Side-chain changes in a nanobody against Xenopus intestinal fatty acid-binding protein

The target is intestinal fatty acid-binding protein from Xenopus.

Target sequence: MAFDGTWKVDRSENYEKFMEVMGVNIVKRKLGAHDNLKVIIQQDGNNFTVKESSTFRNIEIKFTLAQPFEYSLADGTELNGAWFLQDNQLLGTFTRKDNGKVLQTTRQIIGDELVQTYEYEGTESKRIFKRG

Starting nanobody, numbered sequentially along the chain: QVQLQESGGGLVQAGGSLRLSCAASGSIDSILYIGWYRQAPGKEREQVAGIFFNNRIRYADSVKGRFTISRDNDTVYLQMNSLKPEDTAVYYCAALIVPRGRPGELDPYWGQGTQVTVSS

Predicted starting complex, target first:
């Protein structure tokens, strides 16, 4: 499956500003900018297993496309949402439990890189991953 | 209680058009996704078209250029033009909805389905 494998964050665009708009405090933002994030993705039909490893934590997330699931961001923000797959792009739409506002995110493979985008309250950000 | 009600299915000759509608009703705070799936006999249910938060729209490749999804408040429409026999299926409205007064809860909803039959 196109997303399967190990992906290590290589670079980010506007990520500190995105964290600021999300309400992440400055200490956590500075740490988050250098979190050495690695994700291992395995897809089996509509079912995904994603293992996240970073300086903050190691977690495993399982989800089925189009079905809501709960997810906590590294700063403790609680989300409820779902992933959709169309045109070889994953689109995630999530609502925050604390204020109801919506985070949209995408994952797409462009060349040899996994590009993850974030959109929240008019702010856009990217994190770009290489295989590793 | 949130409910989805489809209408507009029927029998049509190949090359013809149909317009499906889906009205979402009940105590709704926000809609994070609303769209259409279809299921032909003996096949898995597949996404046809959907509208995401901030009016981001997606179509299945098999219907691009022939089908148009649009939304007016809590009603979504699927205009189906240039219909082909392979479009024959039960069409389901589907949504992910935050109920009013329950921020952070996100529930899936499905309509009962409407039959679309395209004859040669």
């Amino acid at each position: 499956m196109a997303f399967d494998g190990t992906w290590k964050v290589d670079r980010s665009e506007n990520y500190e500003k995105f964290m600021e708009v999300m309400g992440v405090n400055i200490v956590k933002r500075k740490l988050g900018a250098h979190d050495n994030l690695k994700v291992i993705i395995q897809q089996d039909g509509n079912n995904f297993t994603v293992k996240e490893s970073s300086t903050f934590r190691n977690i495993e997330i399982k989800f089925t496309l189009a079905q809501p699931f709960e997810y906590s961001l590294a700063d403790g923000t609680e989300l409820n949402g779902a992933w959709f797959l169309q045109d070889n792009q994953l689109l995630g739409t999530f609502t925050r439990k604390d204020n109801g506002k919506v985070l949209q995110t995408t994952r797409q493979i462009i060349g040899d890189e996994l590009v993850q985008t974030y959109e929240y309250e008019g702010t856009e950000s990217k994190r770009i991953f290489k295989r590793g | 209680q949130v409910q989805l009600q489809e209408s507009g299915g029927g029998l049509v000759q190949a090359g013809g058009s149909l317009r499906l509608s889906c009205a979402a009703s009940g105590s709704i705070d926000s809609i994070l996704y609303i769209g259409w799936y279809r299921q032909a006999p003996g096949k898995e249910r597949e996404q046809v078209a959907g509208i995401f938060f901030n009016n981001r729209i997606r179509y299945a490749d098999s219907v691009k250029g022939r089908f148009t999804i649009s939304r007016d408040n809590d009603t979504v429409y699927l205009q189906m033009n240039s219909l082909k026999p392979e479009d024959t299926a039960v069409y389901y409205c589907a949504a992910l909805i935050v109920p009013r007064g329950r921020p952070g809860e996100l529930d899936p909803y499905w309509g009962q389905g409407t039959q679309v039959t395209v004859s040669s």

All structures and changes in binding described here are computed predictions, and none has been measured.

In the first step, R58→L in CDR2 and P103→R in CDR3 increase the binder's predicted affinity relative to the starting design. R58 lies against target Q86 and hydrogen bonds to target Q89. Leucine gives up that bond, keeps Q86 and adds a nonpolar contact with target L91. P103 only grazes target K97 and G100, whereas the longer arginine rests on N99 and G100 in the same loop. Nearby, binder N54 settles against target Q104, while binder F53 loses its backbone hydrogen bond to Q104 and binder R56 its salt bridge with target E119. The new packing may outweigh those losses, but we cannot credit either change alone. Both are kept, and this variant becomes the current lead.

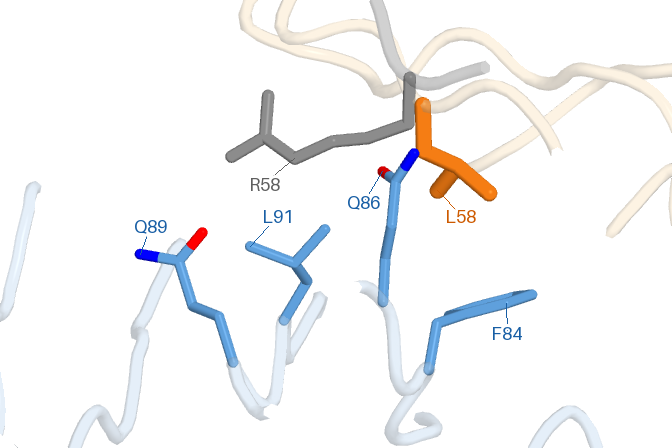
R58→L near target F84, Q86, Q89 and L91, with the old side chain in gray, the new one in orange and target residues in blue. Dashes in these pictures mark polar contacts in a single prediction; the text follows the consensus of the predictions, so the two can differ.

Now, when it comes to L58→Y, predicted binding gets much worse. Leucine fits against target Q86 and L91, but with tyrosine the complex has no reliable modelled arrangement, so there are no new contacts to read. A rigid ring tipped with a hydroxyl may be a poor match for a spot that suits a compact aliphatic group. L58 stays.

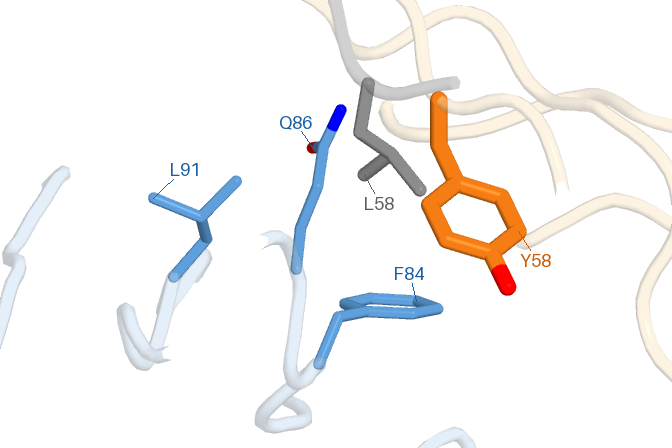
L58→Y beside target F84, Q86 and L91.

Next, F52→Y in CDR2 with L106→Y in CDR3 is predicted to be far weaker than the current lead. F52 lies on target F84, L91 and T93, a largely nonpolar patch, and L106 covers target P68, N80 and G81. The variant cannot be placed on the target with confidence. A hydroxyl at 52 could be buried without a partner, or a ring at 106 could be too bulky, and the pair does not tell us which. Neither is kept.

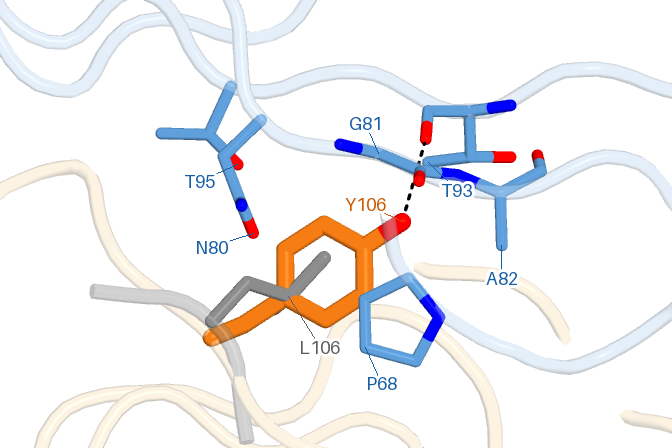
L106→Y among target P68, N80, G81, A82, T93 and T95.

In CDR1, L32→F seems to hurt predicted binding badly. The leucine nestles among target T93, F94, T95 and V102, and with phenylalanine no trustworthy binding geometry emerges. Both side chains are hydrophobic, so the likely problem is shape: a broad, flat ring may not fit where a branched chain does. The lead keeps L32.

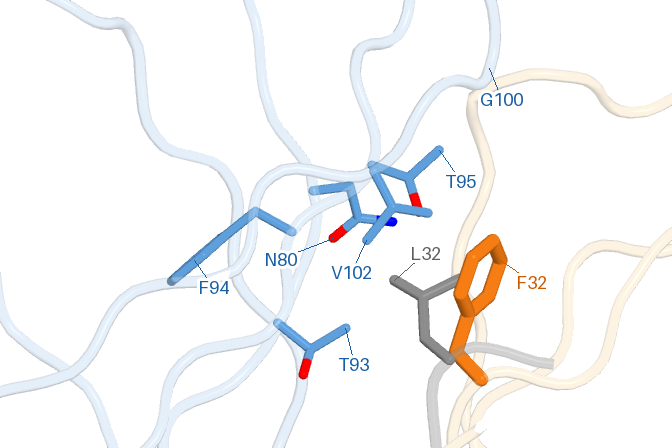
L32→F with target N80, T93, F94, T95, G100 and V102.

Under R56→K and L58→F, both in CDR2, the computed affinity moves downward. Lysine leans on target L91 as arginine does, and phenylalanine meets target Q86 and L91 as leucine does. The partners are the same, so the contacts do not explain the decline. It agrees with the earlier hint that 58 disfavors rings, although the lysine may contribute. Both changes are dropped.

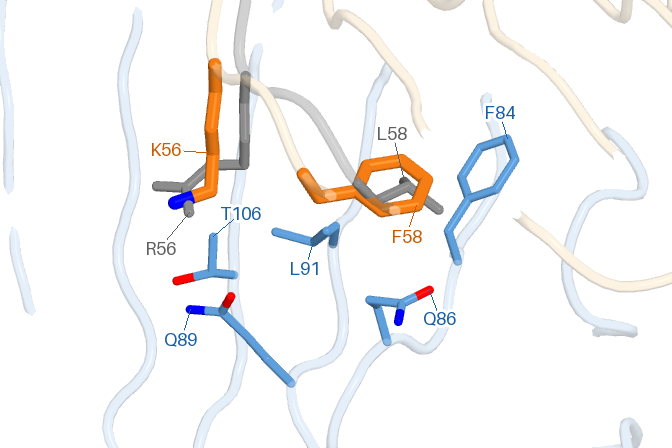
L58→F and R56→K near target F84, Q86, Q89, L91 and T106.

The pair F53→S and I57→V, again in CDR2, helps predicted binding. F53 rests on target V102, and the small, polar serine trades that contact for a hydrogen bond to target Q104. I57 has no consistent partner, and valine only brushes target Q86. Elsewhere, binder L58 gains contact with target F84, and binder R103 with target D98. Smaller side chains may let the binder seat itself more closely, though their separate effects are unknown. Both are carried into the new lead.

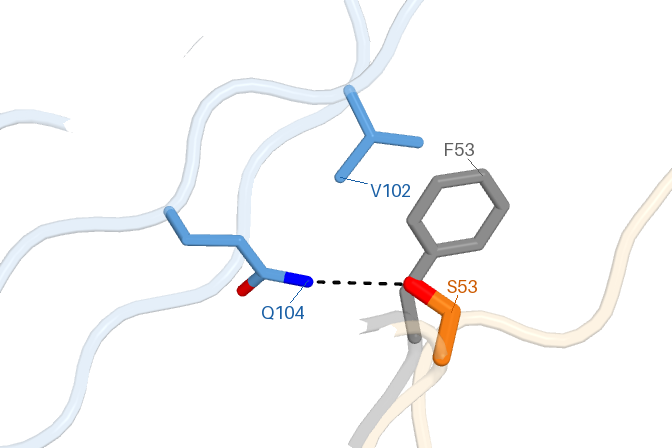
F53→S beside target V102 and Q104.

Following S53→R and R103→G, the expected affinity decreases sharply from that of the current lead. S53 supplies the hydrogen bond to target Q104, while R103 runs along the target loop from K97 to G100 and hydrogen bonds to the backbone of D98. The variant has no dependable modelled position. Glycine leaves no side chain to hold that loop, and arginine may crowd the space serine occupies, so either could be responsible. The lead is unchanged.

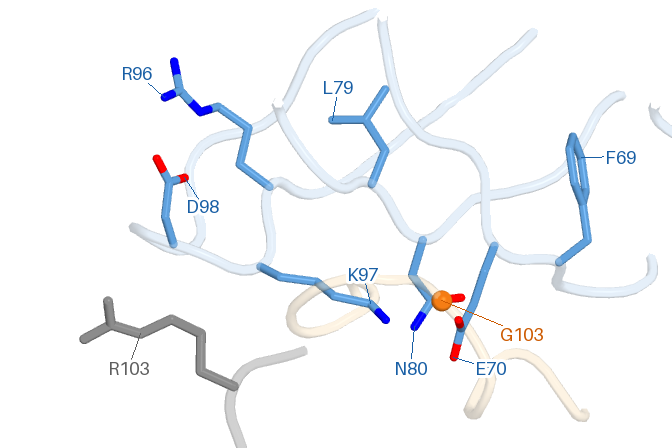
R103→G, with the variant superimposed on the earlier design's pose, near target F69, E70, L79, N80, R96, K97 and D98.

When it comes to N54→I in CDR2, modelled binding gets much worse. In the lead, N54 lies against target Q104 and hydrogen bonds to target E119. Isoleucine still touches Q104 but has no polar group to offer the carboxylate. The bond from binder S53 to Q104 also disappears, as does the packing of binder R103 on target D98. We can infer that this asparagine supports a small polar network that hydrophobic contact cannot replace. N54 stays.

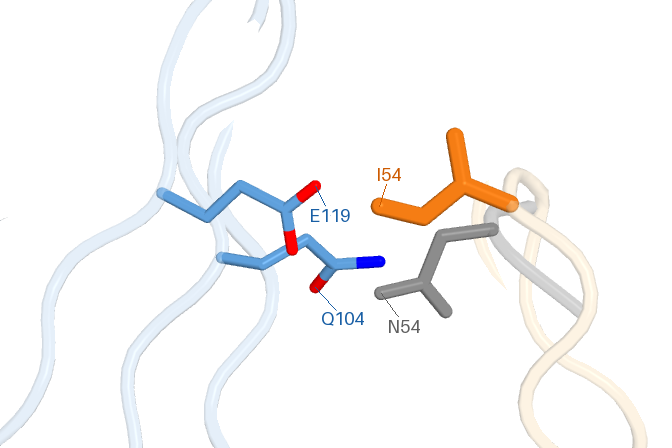
N54→I next to target Q104 and E119.

P108→Y in CDR3, set against the current lead, comes out stronger in the prediction. Proline touches only target P68. Tyrosine keeps that contact, extends to target A66 and hydrogen bonds to its backbone. Aromatic rings often pack well against proline, and here the extra length seems to reach surface that was going unused. Because this is a single change, we can assign it the gain, and Y108 joins the lead.

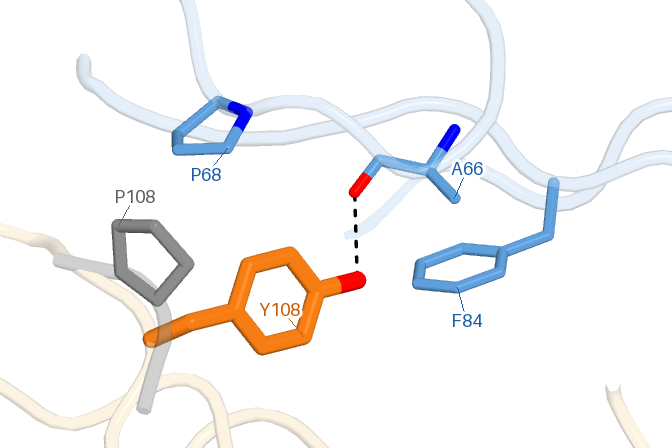
P108→Y with target A66, P68 and F84.

L106→E, also in CDR3, seems to hurt predicted binding severely. Leucine covers target P68, N80 and G81. Glutamate leaves P68, lies against target N80 and T95, and forms hydrogen bonds with N80, G81 and T95. Binder Y108 picks up target F84, but binder L32 loses target T93 and F94, and binder L58 loses F84. Notice that extra hydrogen bonds need not improve an interface. Stripping water from a charged group is costly, and the glutamate also appears to disturb packing elsewhere. L106 is retained.

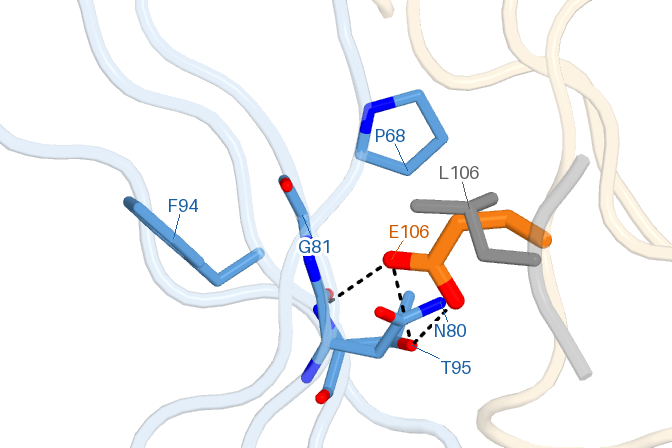
L106→E among target P68, N80, G81, F94 and T95.

Under F52→G together with L106→P, the binder's predicted affinity moves steeply downward. Without its ring, position 52 loses target F84 and T93 and only skims target L91 and Q104. Proline at 106 keeps target N80 but lets go of P68 and G81. Binder L96 gains target G81, while binder L32 loses target F94 and binder Y59 loses a backbone hydrogen bond to target Q86. Each change removes hydrophobic cover and alters backbone flexibility, so both plausibly contribute. Neither is kept.

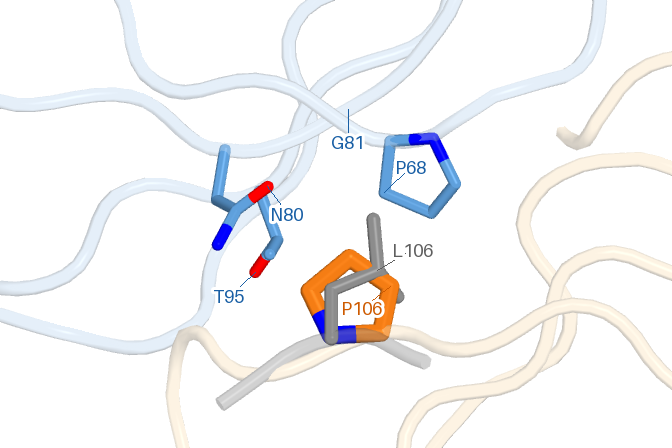
L106→P near target P68, N80, G81 and T95.

The L58→H change hurts binding in the prediction. In the current lead, leucine sits on target F84 and Q86. Histidine hydrogen bonds to Q86 and touches target L91, but no longer packs on F84. The polar bond apparently fails to repay the lost nonpolar fit, and once more a ring at 58 does less well than leucine, which stays.

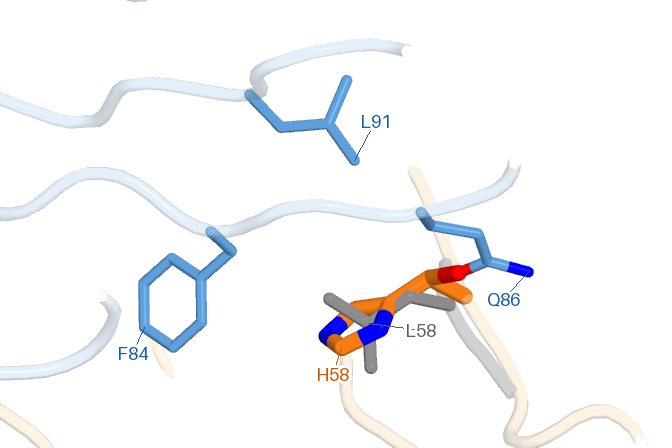
L58→H beside target F84, Q86 and L91.

Following R56→N, predicted affinity is maintained at about the level of the current lead. Arginine lies along target L91, whereas the shorter asparagine scarcely reaches it. This suggests that neither that contact nor the positive charge matters much here, which is reasonable given that the salt bridge to target E119 went in the first step. With nothing gained, the lead keeps R56.

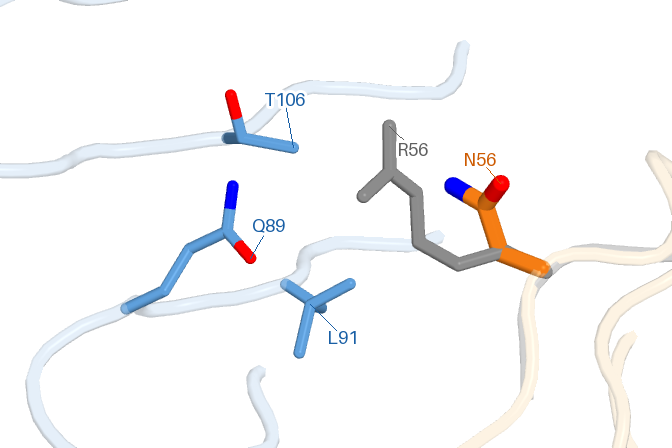
R56→N near target Q89, L91 and T106.

Now, for Y33→R in CDR1 combined with L58→R, expected binding gets far worse. Both original residues press on target F84, and L58 also meets target Q86. No convincing complex is modelled for the variant. Putting two charged groups around an exposed phenylalanine plausibly spoils its hydrophobic surroundings. The starting design does bind in the model with arginine at 58, however, so that residue alone need not prevent docking. Both changes are discarded.

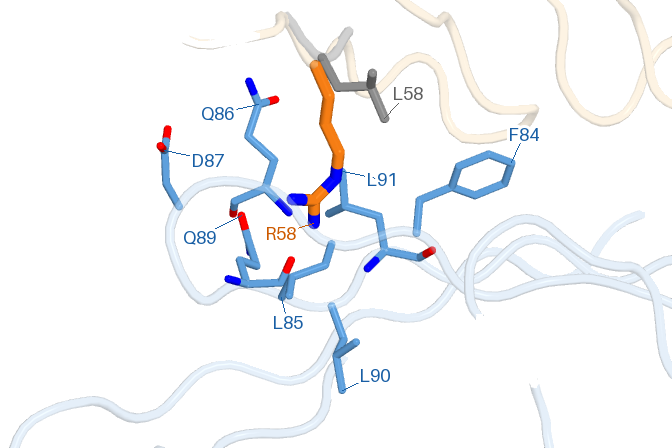
L58→R, with the variant overlaid on the earlier design's pose, among target F84, L85, Q86, D87, Q89, L90 and L91.

S53→K with L58→Y, compared with the current lead, is predicted to be much weaker. Lysine reaches target V102 but gives up serine's hydrogen bond to target Q104, and tyrosine keeps target Q86 while losing F84. The surroundings rearrange: binder Q47 meets F84, binder N54 hydrogen bonds to Q104, the backbone of binder V57 bonds to Q86, and binder R56 leaves target L91. These new contacts evidently do not compensate. Tyrosine at 58 is already damaging on its own in an earlier lead, so the lysine's share is uncertain. Neither change is kept.

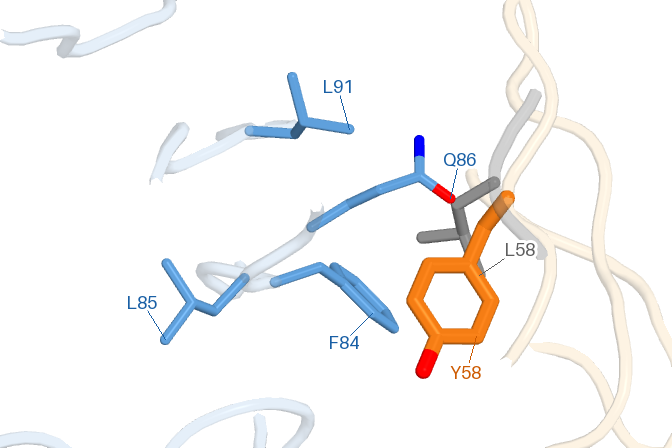
L58→Y with target F84, L85, Q86 and L91.

The best design overall is therefore the lead carrying F53→S, I57→V, R58→L, P103→R and P108→Y. It is predicted to bind far better than the starting nanobody, and its interface is modelled with confidence.

Final sequence: QVQLQESGGGLVQAGGSLRLSCAASGSIDSILYIGWYRQAPGKEREQVAGIFSNNRVLYADSVKGRFTISRDNDTVYLQMNSLKPEDTAVYYCAALIVPRGRRGELDYYWGQGTQVTVSS

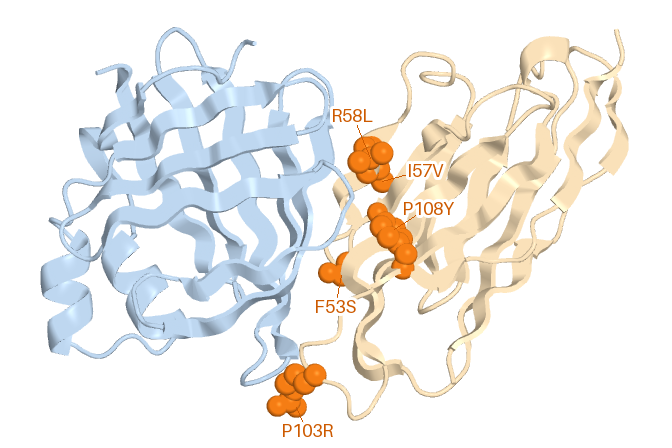
The whole final complex, with the target in pale blue, the binder in pale orange and the side chains that differ from the start as orange spheres.

What the predictions favor against this target is closely fitted hydrophobic packing, with polar groups where partners await them. Target F84, L91 and the strand from T93 to T95 are covered by binder L32, Y33, F52, L58 and L96. Leucine is preferred to phenylalanine at 32, and to tyrosine or histidine at 58. Binder L106 suits the surface at target P68, N80 and G81, and tyrosine at 108 improves on proline by reaching target A66. The evidence for Y33 and F52 comes only from paired changes, and L96 is untested.

Around that core, the predictions favor asparagine at binder 54 for target E119. Serine at 53 for target Q104 and arginine at 103 for the target's K97 to G100 loop are also favored, though neither is tested alone, while position 56 tolerates arginine or asparagine. The changes to avoid are rings at 32 or 58, a negative charge at 106, a hydrophobic replacement at 54, and probably long basic side chains at 53 or loss of the ring at 52.